The target was a DUF4240 domain-containing protein from Bacillales.

Target sequence: MDKQTFWQLINQSRQQEEPEEWLLEVLSSKGEDAAVGFEYMVRSLMQKSYMSSLWGAAYVLMDGCSDDTFDYFRGWLIAQGEEVFNKVLQNHEYLAEYISEENLDEEGYPQNEELLTVGLDTLTVMRTGDIDWDDDVWAAMDDALQKLGLVESHRIELDWEEEDLPERFPRLWKRFGEDPLPLDLDEE

Starting nanobody, numbered sequentially: QVQLVESGGGLVQAGDSLRLSCAASGLISGMLTEGWFRQAPGREREFVASIFVKDGATYGTDSVKGRFAISRDNAKNTMYLQMNSLKPEDTAVYYCAALFYRGRGNWYRYWGQGTQVTVSS

Structure prediction before any mutation:
């Protein structure tokens, strides 16, 4: 799956009531190679966004950011589309103007775990008729990704302390530092 | 909630055909796939065939390829398994199953009670 095809699928999925289910249906109709190619693209973009500085930005947004939360945040970032993904990687403070009620999850967070599982879920449903973890499906996916040349990234070390974040991200701190997500969306 | 009721099982001879039915009722909105699974005595339950509700795309295990055909009547919410050229190794309890996506990463699976298929040599 090339980069253009991937981002077209992401953009189209944003128009769907259930984007991840829609992606699963589209990928299954294209075949197993499409599911593998989609997984490869997600894994590659997850590696590309695995940055200490971006983790610090996410920490400001949510008043903390564990390993798992950072994974879900990067899934959310991919789900926003190519333009937003690239702008945030180039300038993390763009998040201070981008984030609004419309682009957050039901709980008010910039998190999307479901996108991270679409490729494997598609292959699992196609081969097993079910969604539960299957060792043979996972092994087949892992083998296919290795043949495509996917390389696992190293665990990174953070180059910031919590005390540094207000000066490092002044625009994010102005909006979220004392009023972290979720947004206050309720009526008064 | 969702109810799945299988029918059409029985005792047949090798080489015979059978048609299984699965009627779905209740809160069936959001059904992604319906499928057939089978379990022979002393063996784990195994996937047989499935159908995607929206586009009718079908998938099946290699051991039944070319012999079994899955189909669905969306107006009746009824799924079928046409089993041709039956072999003794097809002897099992056949289960209807449905996979739902209820949003936000929530997947739900429902099972029928099963119907016995016995193929004598």
């Amino acid at each position: 799956m090339d980069k253009q095809t991937f981002w077209q699928l992401i953009n189209q999925s944003r128009q769907q009531e259930e984007p991840e289910e829609w992606l699963l249906e589209v990928l299954s109709s294209k075949g197993e190679d499409a599911a593998v190619g989609f997984e490869y693209m997600v894994r590659s973009l997850m590696q590309k966004s695995y940055m200490s500085s971006l983790w610090g930005a996410a920490y400001v947004l949510m008043d903390g950011c564990s390993d798992d939360t950072f994974d879900y945040f990067r899934g959310w970032l991919i789900a926003q589309g190519e333009e937003v993904f690239n702008k945030v990687l180039q300038n993390h403070e763009y998040l201070a103007e981008y984030i609004s009620e419309e682009n957050l999850d039901e709980e008010g967070y910039p998190q999307n775990e479901e996108l991270l599982t679409v490729g494997l879920d598609t292959l699992t449903v196609m081969r097993t008729g079910d969604i539960d973890w299957d060792d043979d499906v996972w092994a087949a996916m892992d083998d296919a990704l290795q043949k495509l040349g996917l390389v696992e990234s190293h665990r990174i070390e953070l180059d910031w302390e919590e005390e540094d974040l207000p000066e490092r991200f002044p625009r994010l701190w102005k909006r979220f530092g004392e009023d972290p997500l979720p947004l206050d969306l309720d009526e008064e | 909630q969702v109810q799945l009721v299988e029918s059409g099982g029985g005792l047949v001879q090798a080489g015979d055909s059978l048609r299984l039915s699965c009627a779905a009722s209740g809160l069936i909105s959001g059904m992604l796939t319906e499928g057939w699974f089978r379990q022979a005595p002393g063996r784990e339950r195994e996937f047989v065939a499935s159908i995607f509700v929206k586009d009718g795309a079908t998938y099946g295990t290699d051991s039944v390829k070319g012999r079994f055909a899955i189909s669905r009547d969306n107006a009746k919410n009824t799924m079928y398994l046409q089993m041709n050229s039956l072999k003794p190794e097809d002897t099992a309890v056949y289960y209807c199953a449905a996979l739902f996506y209820r949003g936000r990463g929530n997947w739900y699976r429902y099972w029928g009670q099963g119907t016995q298929v016995t193929v004598s040599s």

All structures and outcomes were computed rather than measured.

In the first trial, p.Leu32Asn + p.Tyr59Ser + p.Tyr101Lys was predicted to impair recognition greatly relative to the starting nanobody, which remained the template, or best design so far. Leu32 had rested against target Leu24 and Glu25, Tyr59 had hydrogen-bonded to the target's Ser28 backbone, and Tyr101 had covered target Glu18 and Glu21. The variant could not be placed reliably, so its contacts were unknown.

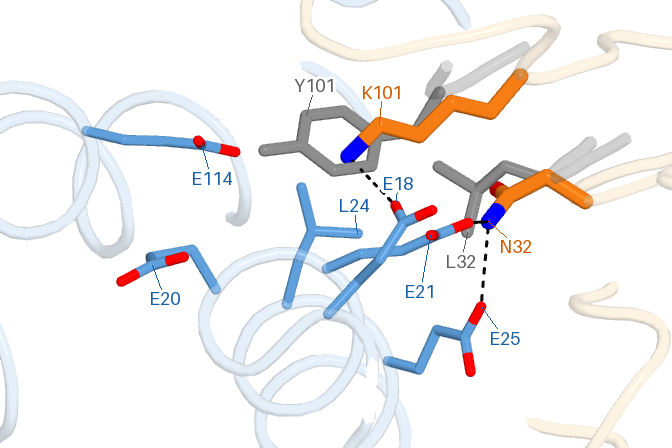
Binder p.Tyr101Lys and p.Leu32Asn (old side chains gray, new orange) near target Glu18, Glu21, Leu24 and Glu25 (blue). The close-ups each come from a single predicted structure, whose polar contacts are dashed; the discussion ignores those that don't recur across predictions.

The modelled grip of the p.Tyr101Gly + p.Trp107Tyr variant loosened sharply. Its position was also uncertain. Removing the ring at 101 and shrinking the one that met target Leu24 and Ile131 may have sacrificed too much contact surface.

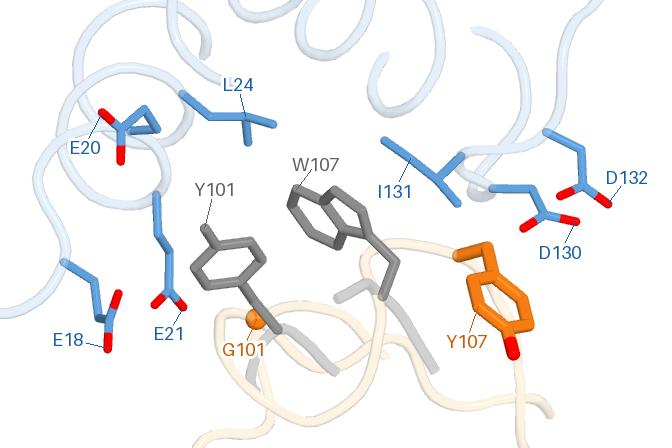
p.Trp107Tyr and p.Tyr101Gly, overlaid on the template's position, near target Glu21, Leu24 and Ile131.

The predicted effect of p.Leu32Thr + p.Leu99Val was much weaker binding. Leu99, in CDR3, had contacted target Val125 and Ile131. Both replacements were shorter and perhaps reached less well, but no dependable arrangement emerged to confirm this.

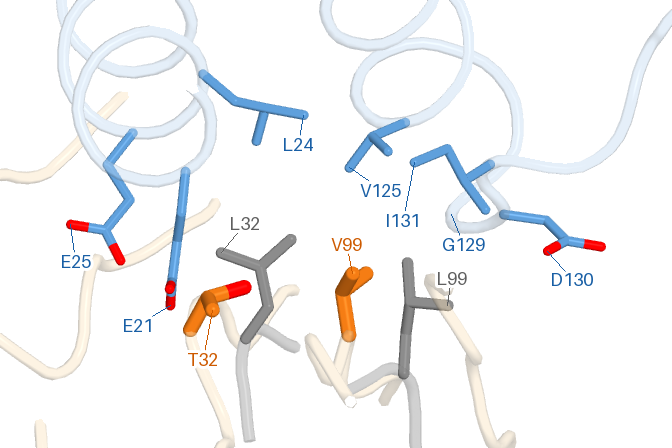
p.Leu32Thr and p.Leu99Val near target Leu24, Glu25, Val125 and Ile131.

On its own, p.Arg109Gln greatly weakened predicted affinity. Arginine had formed salt bridges with target Asp130 and Asp132, whereas neutral glutamine hydrogen-bonded to the target's Gly129 backbone. This template apparently depended on the charge pairing.

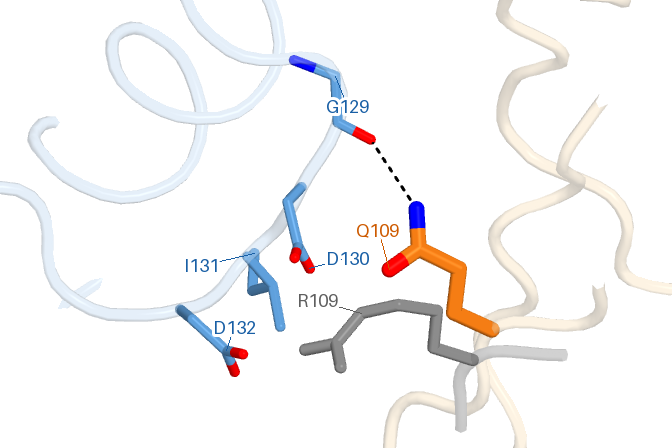
p.Arg109Gln near target Gly129, Asp130 and Asp132.

With p.Tyr59Asn + p.Leu99Ile, the computed hold loosened greatly. Asn59 still touched target Met126 but lacked the bond to Ser28, while Ile99 exchanged target Val125 for Asp130. New CDR3 hydrogen bonds to target Glu114 evidently did not compensate.

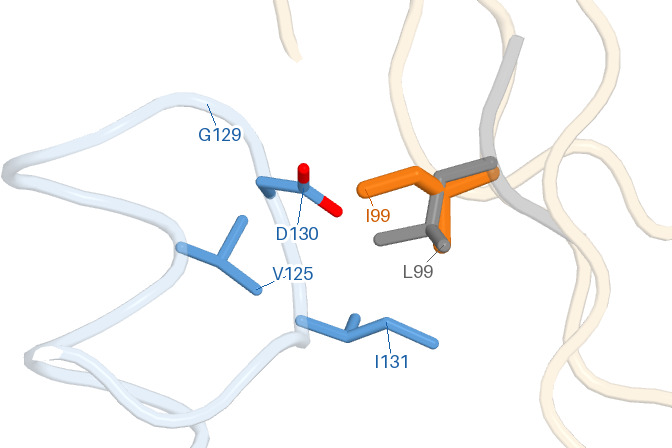
p.Leu99Ile near target Val125, Asp130 and Ile131.

Modeling suggested that, upon p.Gly105Arg, the binder gained affinity, and this variant became the template. Glycine had only grazed target Glu114; arginine reached a salt bridge with target Glu113. Nearby, Tyr101 gained a hydrogen bond to target Asp121 and Arg104 released target Glu106, so the benefit may have involved the whole loop.

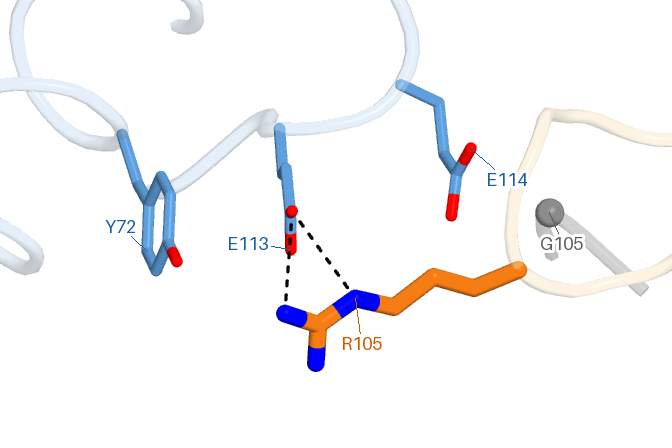
p.Gly105Arg near target Glu113 and Glu114.

When p.Leu32Ile was made, predicted recognition deteriorated. This CDR1 residue moved from target Leu24 and Glu25 to Glu21, the binder shifted, and Phe52 and Tyr101 also lost target Leu24. Branching closer to the backbone probably suited this spot poorly.

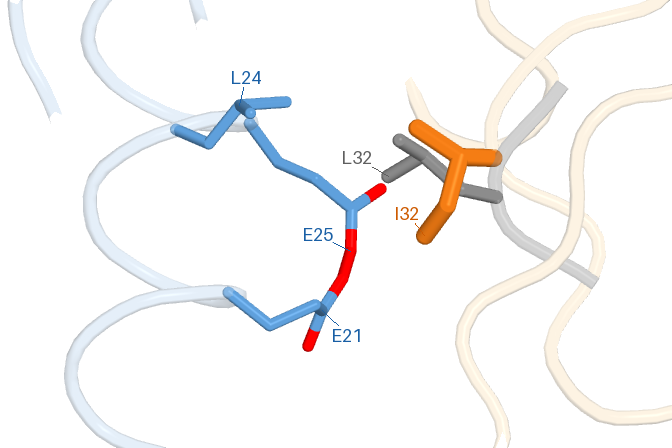
p.Leu32Ile near target Glu21, Leu24 and Glu25.

The modelled grip of the p.Gly30Lys + p.Arg109His variant loosened markedly. Lys30, like glycine, scarcely reached target Glu21. His109 lay against target Asp130 and bonded to the Gly129 backbone, but formed no salt bridge. That loss was a plausible, though unisolated, cause.

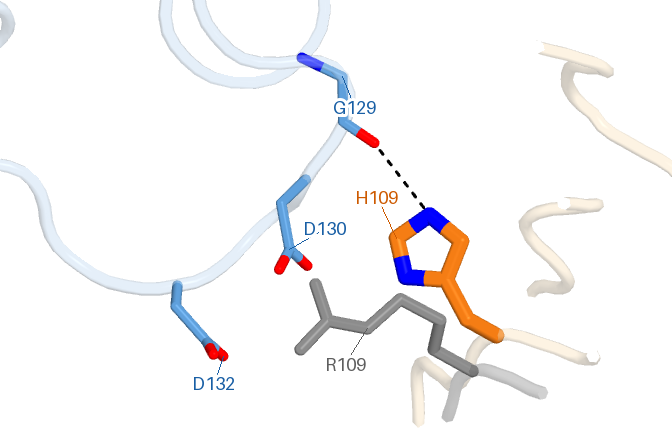
p.Arg109His near target Gly129, Asp130 and Asp132.

The predicted effect of p.Asp55Phe + p.Arg104Lys was stronger binding, and both were carried forward. In CDR2, an aspartate that had hovered near acidic target Glu25 gave way to a ring lying across target Glu25, Val26 and Ser29. At 104, the salt bridge switched from target Asp121 to Glu106. Either change could have helped.

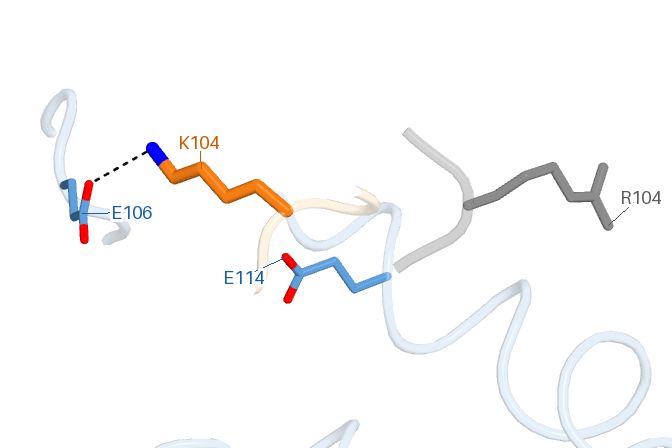
p.Arg104Lys near target Glu106 and Glu114, with the old binder overlaid on the new position.

Together, p.Leu32Phe + p.Leu99Met + p.Gly103Val weakened predicted affinity. Phe32 touched more of the target helix carrying Leu24, Met99 met target Val125 and Ile131, and Val103 remained peripheral. However, Lys104 and Arg105 lost their salt bridges, suggesting that the added bulk disturbed CDR3.

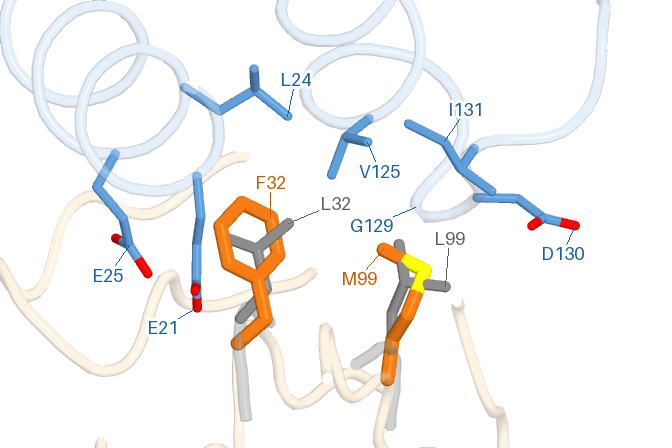
p.Leu99Met and p.Leu32Phe near target Glu21, Leu24, Val125 and Ile131.

With p.Lys54Asn, the computed hold was essentially unchanged, and the template stayed. Lysine had leaned on target Glu25; asparagine kept that contact and added a hydrogen bond. Positive charge seemed dispensable here.

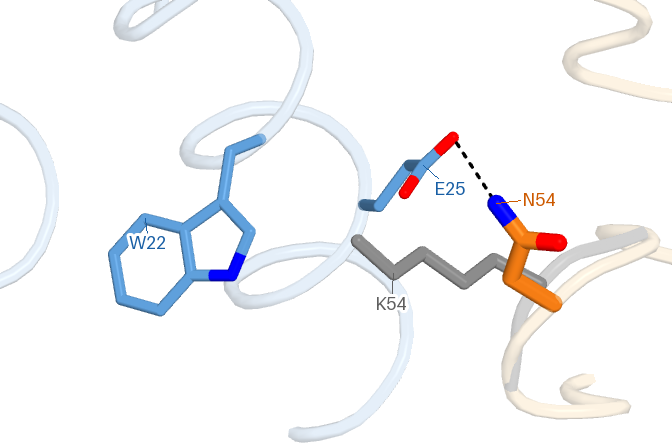
p.Lys54Asn near target Trp22 and Glu25.

Modeling suggested that, upon p.Arg102Phe + p.Arg109Gln, the binder roughly retained its affinity, and neither was adopted. Neither residue at 102 engaged the target consistently. Gln109 again traded salt bridges for the target's Gly129 backbone, but this time stayed against Asp130. The cost of losing arginine apparently depended on the surrounding design.

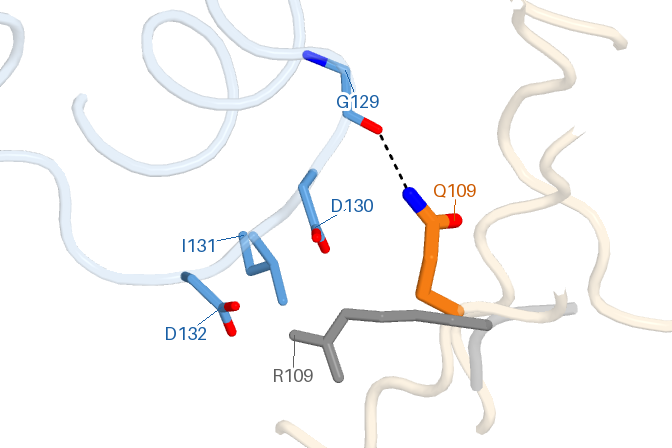
p.Arg109Gln near target Gly129, Asp130 and Asp132.

When p.Thr33Asn + p.Val53Asn was made, predicted recognition continued much as before, leaving the template in place. Asn33 contacted target Val125 more fully, while position 53 still only brushed target Glu25. Leu32 and Phe52 regained target Leu24, but Tyr101 lost a hydrogen bond to target Glu114, perhaps offsetting the gains.

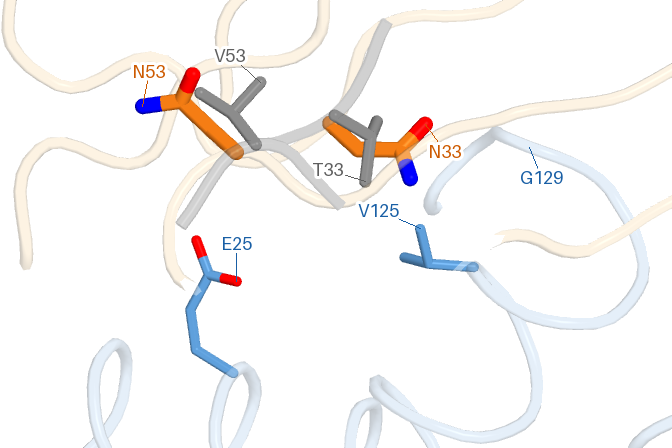
p.Thr33Asn and p.Val53Asn near target Glu25 and Val125.

The modelled grip of the p.Phe55Leu variant neither tightened nor loosened appreciably, and phenylalanine was kept. Leucine covered the same target residues, Glu25, Val26 and Ser29, and added a backbone hydrogen bond to Glu25. An aromatic ring appeared unnecessary.

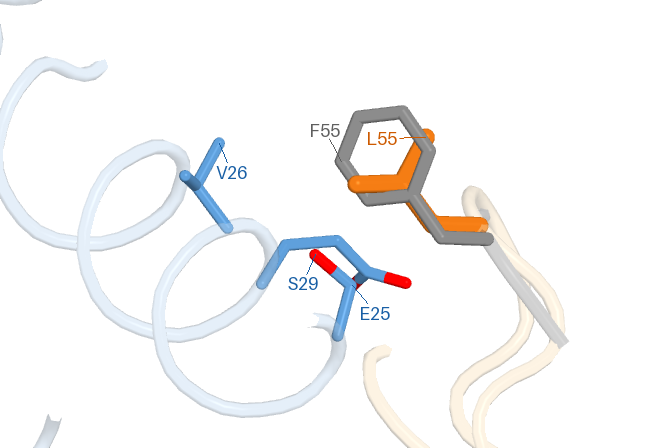
p.Phe55Leu near target Glu25, Val26 and Ser29.

The expected effect of p.Trp107Tyr + p.Arg109Gln was binding of similar strength, so the template stood. The smaller ring kept target Ile131 but gave up Leu24 and Asp121. Gln109 hydrogen-bonded to target Asp130 and the Gly129 backbone, possibly making up for the missing salt bridges.

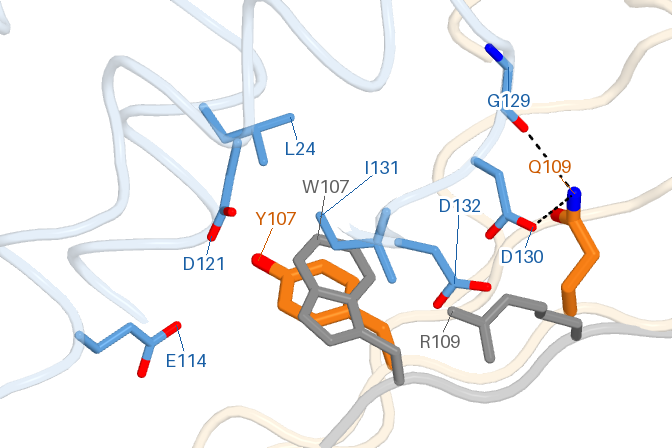
p.Trp107Tyr and p.Arg109Gln near target Leu24, Asp121, Asp130 and Ile131.

Together, p.Arg105Gly + p.Trp107Tyr + p.Tyr108Glu improved predicted affinity, giving a new template. The restored glycine surrendered the salt bridge to target Glu113 but bonded through its backbone to Glu114. Tyr107 kept only target Ile131, and position 108 made no lasting contact before or after. Leu32 regained target Leu24 and Tyr101 regained target Glu18, yet the contacts did not clearly explain the improvement or single out a substitution.

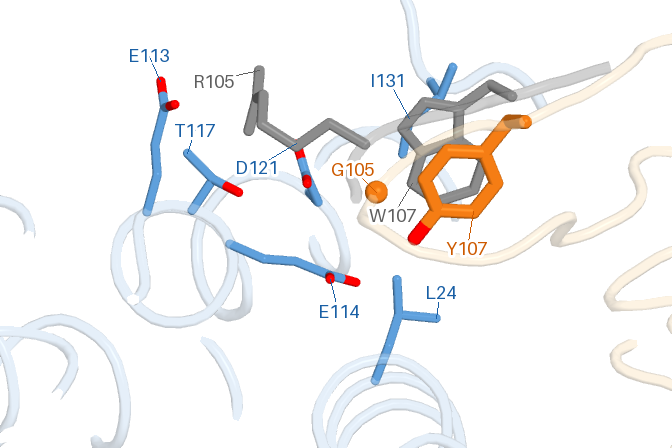
p.Trp107Tyr and p.Arg105Gly near target Leu24, Glu113, Glu114 and Ile131.

With p.Phe55Asn, the computed hold was about the same, and the template was retained. Asparagine lost the ring's contact with target Val26 but hydrogen-bonded to target Ser28 and the Glu25 backbone. Polar bonds could apparently stand in for nonpolar coverage.

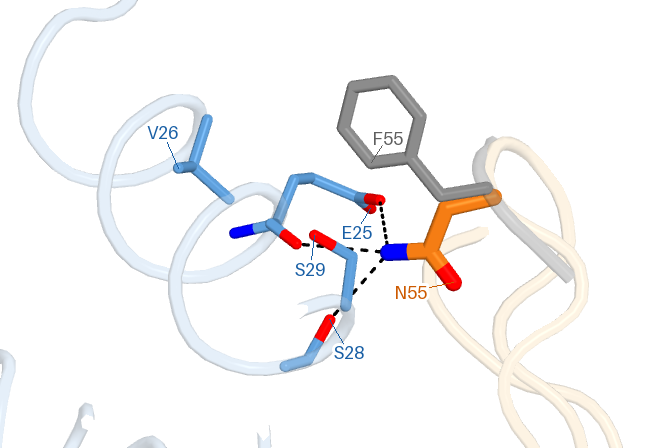
p.Phe55Asn near target Glu25, Val26, Ser28 and Ser29.

Modeling suggested that, upon p.Lys104Gly + p.Tyr107Lys + p.Arg109Tyr, the binder lost much of its affinity, and the variant was set aside. Gly104 could not pair with target Glu106, and Tyr109 replaced its salt bridge to target Asp130 with a backbone hydrogen bond. Lys107 took over target Asp130 and Asp132, but relocating the charge was apparently insufficient.

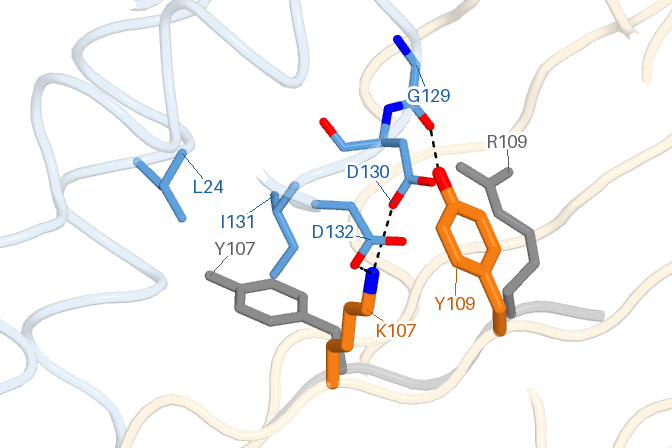
p.Arg109Tyr and p.Tyr107Lys near target Asp130, Ile131 and Asp132.

The best design overall carried p.Asp55Phe + p.Arg104Lys + p.Trp107Tyr + p.Tyr108Glu. It was predicted to bind far better than the starting nanobody, with a confidently modelled interface.

Final sequence: QVQLVESGGGLVQAGDSLRLSCAASGLISGMLTEGWFRQAPGREREFVASIFVKFGATYGTDSVKGRFAISRDNAKNTMYLQMNSLKPEDTAVYYCAALFYRGKGNYERYWGQGTQVTVSS

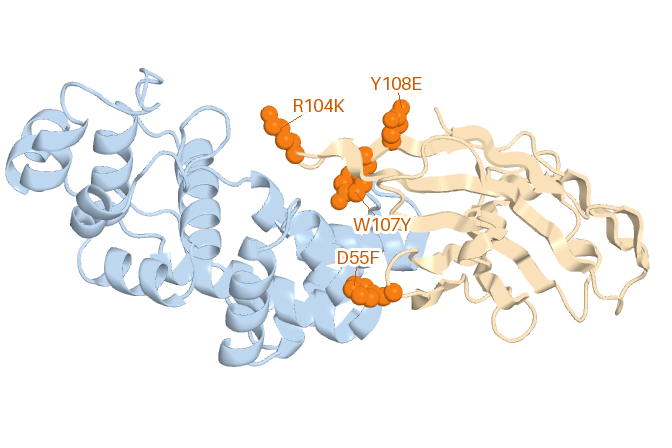
The whole final complex, with the target pale blue, the binder pale orange and side chains differing from the start as orange spheres.

The predictions favored a binder that covered the target's Leu24, Val125, Met126 and Ile131 with nonpolar or aromatic side chains: Leu32, Phe52, Tyr59, Leu99 and a ring at 107. Framework Phe37 and Phe47 lay against the target loop around Gly129, although they, like Phe52, were never varied. Tyr59 bonded to the target's Ser28 backbone, and Tyr101 spanned target Glu18, Glu21 and Glu114. Around these, the predictions favored positive charges facing target acids, with Lys104 at Glu106 and Arg109 at Asp130, though glutamine at 109 was tolerated in later combinations. Position 54 accepted lysine or asparagine, position 55 accepted phenylalanine, leucine or asparagine, and the preference at 105 seemed to depend on context.

The changes to avoid, by these predictions, were isoleucine at 32 and, less certainly because they came in combinations, other replacements of Leu32, Tyr59, Leu99 or Tyr101, and histidine or tyrosine at 109. New contacts were a poor guide whenever established ones were lost in making them.